The target was a phage tail assembly protein from Enterobacteriaceae: MIQGSGCLRTELWLNGFNTADEQQQQAESQKAALLSEAESVIQPLERAVRLNMATDEERARLESWERYSVLVSRVDTANPEWPQKPE

The starting binder was this nanobody, numbered sequentially along the chain: QVQLQESGGGSVQAGGSLTLSCAASGYTFGILRMGWFRQAPGKENEGVAAIWVANGRTTYADSVKGRFTISRDNAKDTVYLRMNSLKPEDTAIYYCASQYLGRGTVGLEDYWGQGTQVTVSS

All structures and outcomes here came from a model's predictions, not from measurement.

Binding was first examined for Arg33Asn, in the binder's CDR1, and the prediction was a large loss relative to the starting design. The arginine had rested against target Trp13 and hydrogen-bonded to target Gln26. With asparagine, the binder could not be placed reliably, perhaps because so short and polar a side chain covered the tryptophan poorly. The starting design remained the parent, the best design so far and the base for further edits.

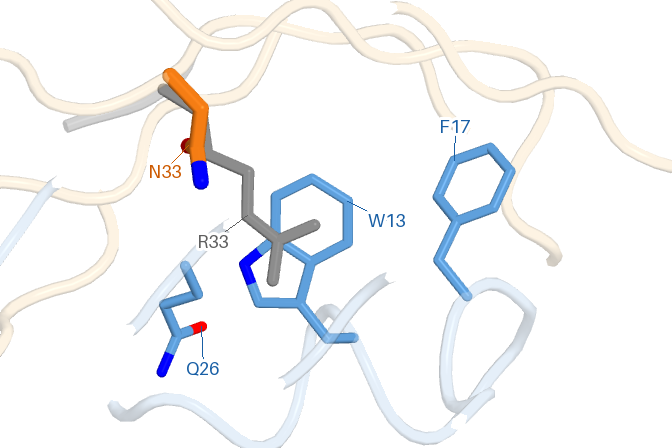
Arg33Asn is shown with the old side chain in gray, the new one in orange, and target Trp13, Phe17 and Gln26 in blue. Each close-up shows one of several predicted models, with close polar atoms joined by dashes; the description keeps to bonds found in a majority of the models.

The predicted outcome for Tyr111Asn in CDR3, compared with the parent, was a wash. The tyrosine had only grazed target Gly4 and Gly6, and the asparagine made no lasting contact, so there was apparently little to lose in this pose. The edit was not kept.

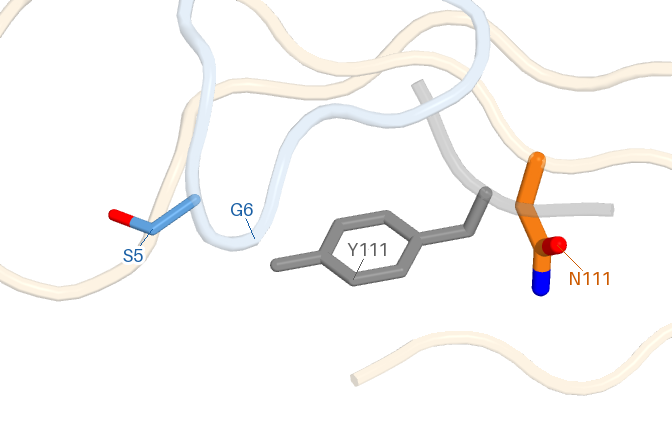
Tyr111Asn is shown with target Ser5 and Gly6.

Leu108Gln, when placed in the parent's CDR3, shifted predicted binding sharply for the worse and was dropped. The leucine had lain against Gln26 and Gln30 on a target helix, and the variant had no dependable pose. Glutamines offer methylene groups as well as polar tips, which may explain why a nonpolar neighbor suited them.

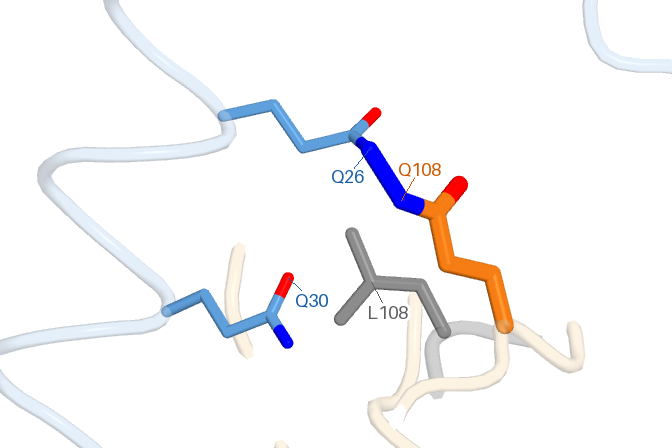
Leu108Gln appears beside target Gln26 and Gln30.

As for Gly35Phe in CDR1, the variant was predicted to bind more loosely and was set aside. The glycine had just brushed target Trp13. No trustworthy pose emerged with phenylalanine, whose ring may have needed more room than was available.

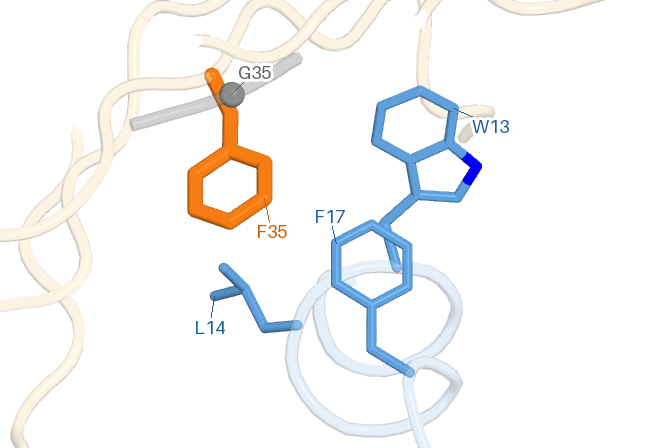
Gly35Phe is drawn with target Trp13, Leu14 and Phe17.

With Ala50Arg installed in CDR2, the binder was predicted to be about equivalent to the parent. Arginine preserved alanine's packing against target Trp13 and Phe17 and added a hydrogen bond to the Trp13 backbone, while binder Ala97 also reached that tryptophan. However, binder Phe37 lost contact with both aromatic residues, and binder Gln99 stopped packing against target Gln26. The changes seemed to cancel, and alanine stayed.

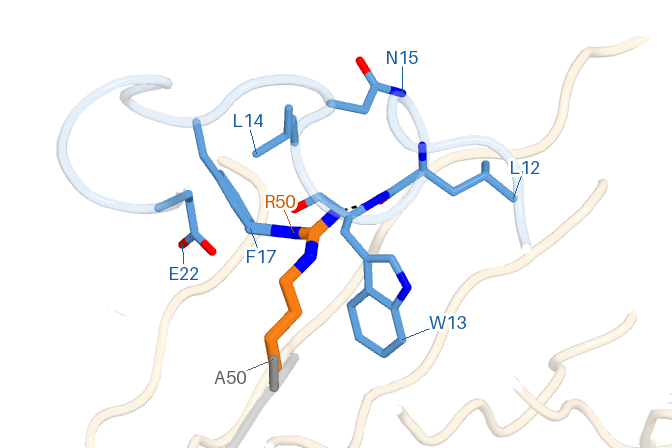
Ala50Arg is shown among target Leu12 to Asn15, Phe17 and Glu22.

The computed verdict on Arg33Leu was that binding held steady. Leucine retained the contact with target Trp13 but could not hydrogen-bond to target Gln26. Binder Trp52 took up a bond to that glutamine and met target Glu22, while some packing against target Ser29 and Gln26 disappeared. Set beside the asparagine result, this suggested that nonpolar cover for the tryptophan mattered more than charge in this parent. Arginine was retained.

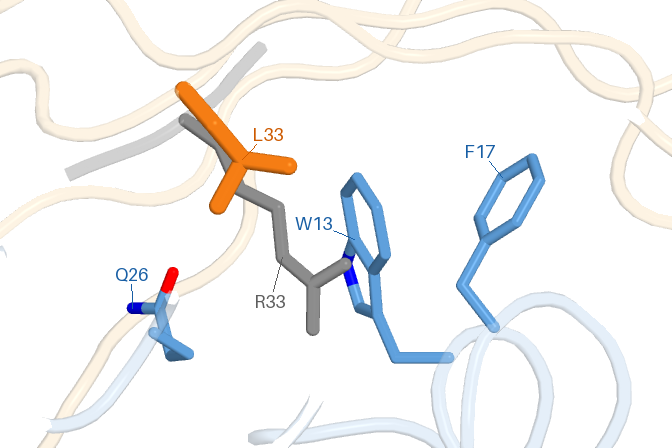
Arg33Leu appears with target Trp13, Phe17 and Gln26.

The next step examined Leu101Gln in CDR3, and the result was a predicted gain over the parent. Leucine had touched target Ala33 and Leu34. Glutamine instead hydrogen-bonded to target Tyr68 and the backbone of target Pro83, and met target Lys85 through packing and a backbone hydrogen bond. An amide can both donate and accept hydrogen bonds, which probably let it use polar partners unavailable to leucine.

The pose also shifted. Binder Tyr27 gained a hydrogen bond to target Glu37, binder Phe29 reached target Ser40, and binder Leu32 moved from target Ser29 and Gln30 to Ala33. Binder Arg33 lost its bond to target Gln26. This variant became the parent.

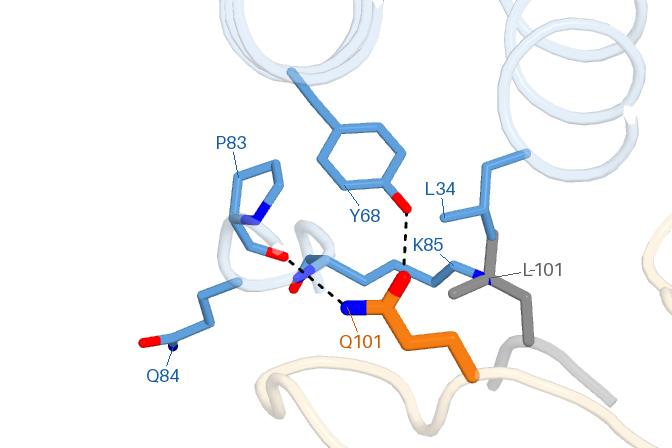
Leu101Gln is shown with target Leu34, Tyr68 and Pro83 to Lys85, with the earlier binder overlaid on the variant's pose.

Against this parent, the predicted outcome for Leu32Phe in CDR1 was a large loss. Leucine had nestled against target Ala33 and Leu34, and the variant could not be positioned with confidence. A larger, rigid ring may have fitted that aliphatic patch of helix poorly, and leucine was kept.

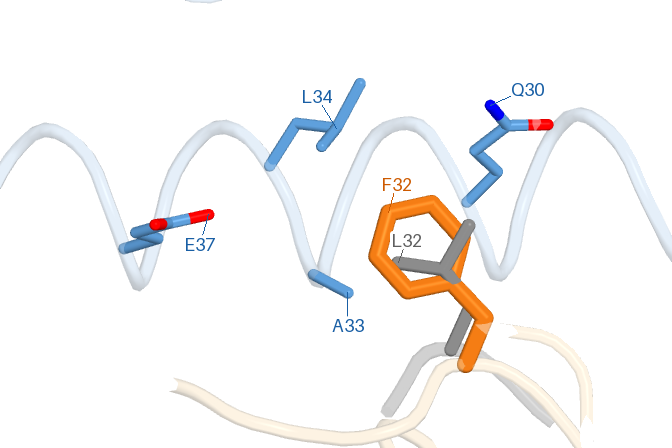
Leu32Phe is drawn with target Gln30, Ala33, Leu34 and Glu37.

Leu108Pro, introduced into the parent, greatly weakened predicted binding and was discarded. Leucine had still leaned on target Gln30, whereas proline yielded no reliable complex. Proline restricts the backbone and lacks an amide hydrogen, so it may have distorted CDR3. Like glutamine earlier, it also removed leucine's branched nonpolar surface.

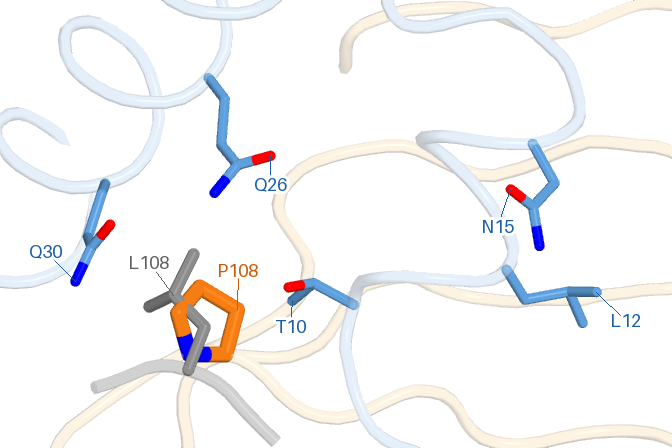
Leu108Pro appears with target Thr10, Leu12, Asn15, Gln26 and Gln30.

In the case of Tyr111Met, the binder was expected to hold the target far more loosely. In this parent the tyrosine lay against target Leu8, while methionine only skimmed target Gly4. The pose moved, with binder Leu32 sliding from target Ala33 and Leu34 back to Ser29 and Gln30, and binder Phe29 leaving target Ser40. Binder Gln99 gained contact with target Trp13, evidently too little to compensate. The tyrosine, dispensable earlier, now seemed to support the newer pose, and it stayed.

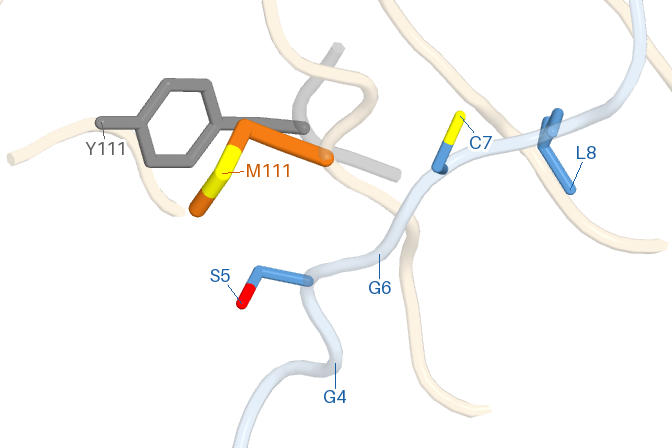
Tyr111Met is shown beside target Gly4 through Leu8.

With Asn55Asp installed in CDR2, the design was predicted to be a superior binder and became the parent. Both side chains touched and hydrogen-bonded to target Ser29, and binder Gln101 gained packing against target Leu34. A carboxylate may accept a serine's hydrogen bond more strongly than an amide does, but the nearly unchanged contacts did not settle the cause.

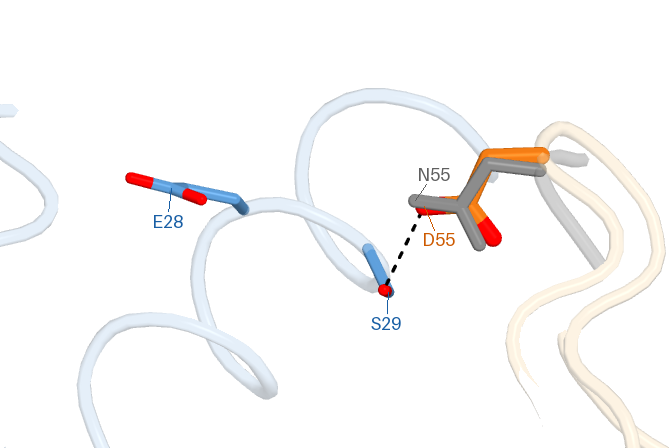
Asn55Asp is drawn with target Glu28 and Ser29.

The verdict on Arg33Met was that modelled binding worsened greatly. In the current parent, arginine covered target Trp13 and once more hydrogen-bonded to target Gln26. Methionine gave no credible pose and was rejected. Losing the bond could not be a general explanation, since leucine had been tolerated earlier; the shifted interface may have depended more on arginine.

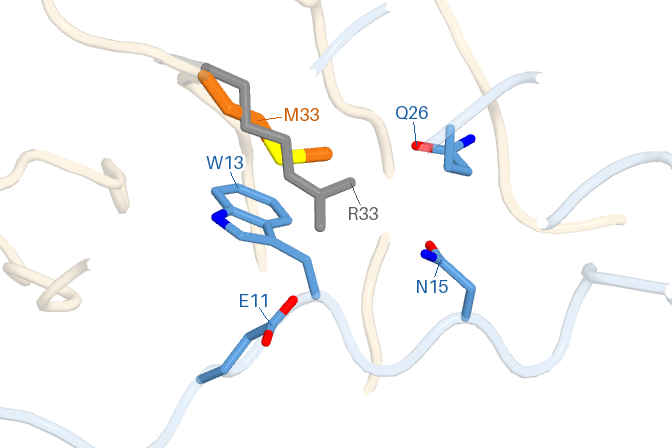
Arg33Met is overlaid on the parent's pose with target Glu11, Trp13, Asn15 and Gln26.

Binding was then examined for Arg33Tyr, and the prediction was a large loss relative to the parent. Tyrosine exchanged both of arginine's contacts for packing against target Leu14. As the pose changed, binder Trp52 met target Gln26 and binder Arg57 met target Asn18 and Glu22, but binder Phe29 left target Ser40 and Val41, and binder Leu32 left target Ala33. The stiff ring apparently could not reproduce arginine's flexible reach, and the edit was dropped.

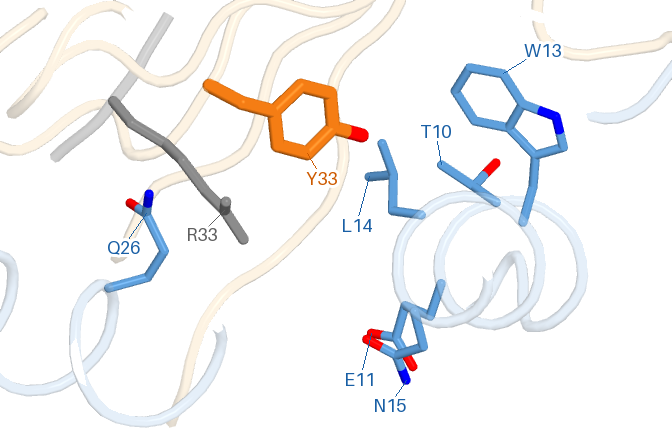
Arg33Tyr appears among target residues including Trp13, Leu14 and Gln26.

For Phe29Leu in CDR1, the computed outcome against the parent was a heavy loss. Phenylalanine had spanned target Ser40 and Val41, and leucine left the binder's placement uncertain. Nonpolar character alone seemed insufficient without the ring's length and flat face, so phenylalanine remained.

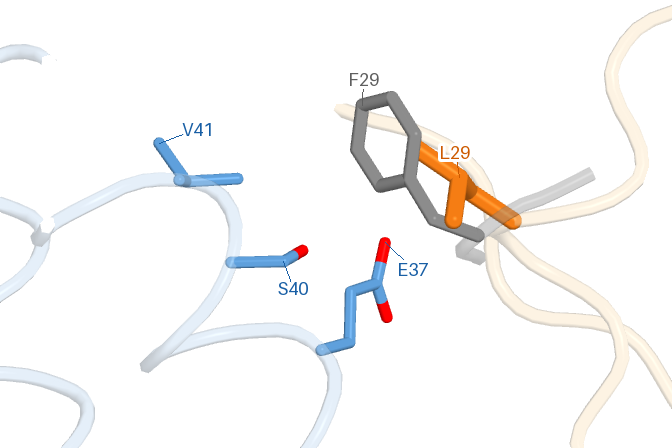
Phe29Leu is shown with target Glu37, Ser40 and Val41.

Thr105Asn, when placed in the parent's CDR3, lowered predicted binding steeply and was not adopted. Threonine had formed a backbone-to-backbone hydrogen bond with target Lys85, and the variant had no convincing pose. Asparagine has the same backbone groups, so the contact itself did not explain the loss. Threonine's branched side chain may have helped shape the loop.

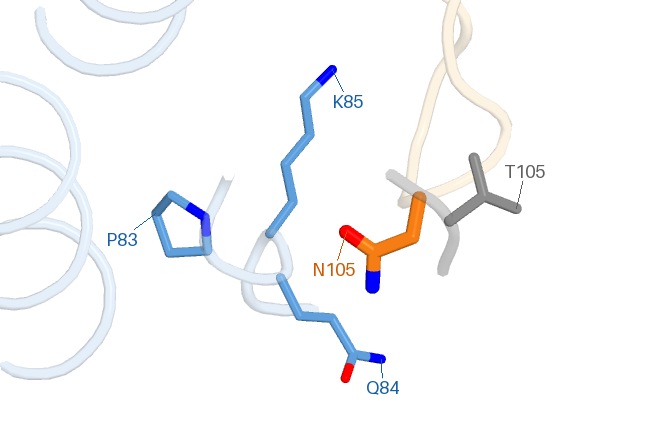
Thr105Asn is drawn with target Pro83, Gln84 and Lys85.

As for Arg103Trp in CDR3, the variant was predicted to bind far more loosely, and the parent stood. Arginine had lain against target Glu87, whereas the tryptophan variant could not be reliably seated. A flexible, positive side chain plausibly suited this acidic end of the target better than a bulky neutral ring.

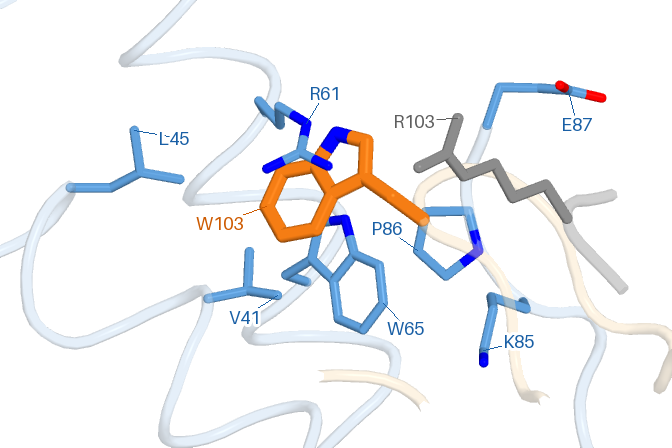
Arg103Trp is overlaid on the parent's pose with target residues including Trp65, Lys85, Pro86 and Glu87.

The best design overall was Leu101Gln/Asn55Asp, predicted to bind far better than the start, with moderate confidence in its modelled interface. Its sequence was: QVQLQESGGGSVQAGGSLTLSCAASGYTFGILRMGWFRQAPGKENEGVAAIWVADGRTTYADSVKGRFTISRDNAKDTVYLRMNSLKPEDTAIYYCASQYQGRGTVGLEDYWGQGTQVTVSS

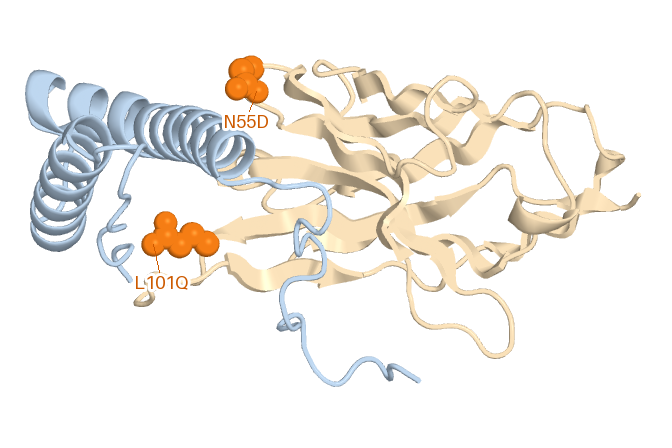
The final complex is shown with the target in pale blue, the binder in pale orange and the Leu101Gln/Asn55Asp side chains as orange spheres.

The predictions favored a binder that engaged three parts of this target. Near the target's C-terminus, they preferred glutamine at binder position 101, linking target Tyr68 with the loop at Pro83 and Lys85. Binder Gly104 and Thr105 paired with that loop's backbone, and Arg103 lay beside its acidic end.

Along the target helix from Gln25 to Val41, they favored aspartate at binder position 55 as a hydrogen-bond partner, an aromatic ring at 29, and leucines at 32 and 108. Binder Tyr27, Trp52 and Arg57 added hydrogen bonds there but were never varied. In the target's N-terminal region, they favored arginine at binder position 33, reaching from target Trp13 to Gln26, and tyrosine at 111 once the pose had shifted. The untested binder Asp110 also hydrogen-bonded to this region.

The predictions argued against added bulk at binder positions 32, 35 and 103, a smaller side chain at 29, asparagine at 105, glutamine or proline at 108, methionine at 111, and asparagine, methionine or tyrosine at 33. They also suggested caution in carrying a lesson between poses, since positions 33 and 111 each tolerated an edit in the starting design but none of those tried after the shift.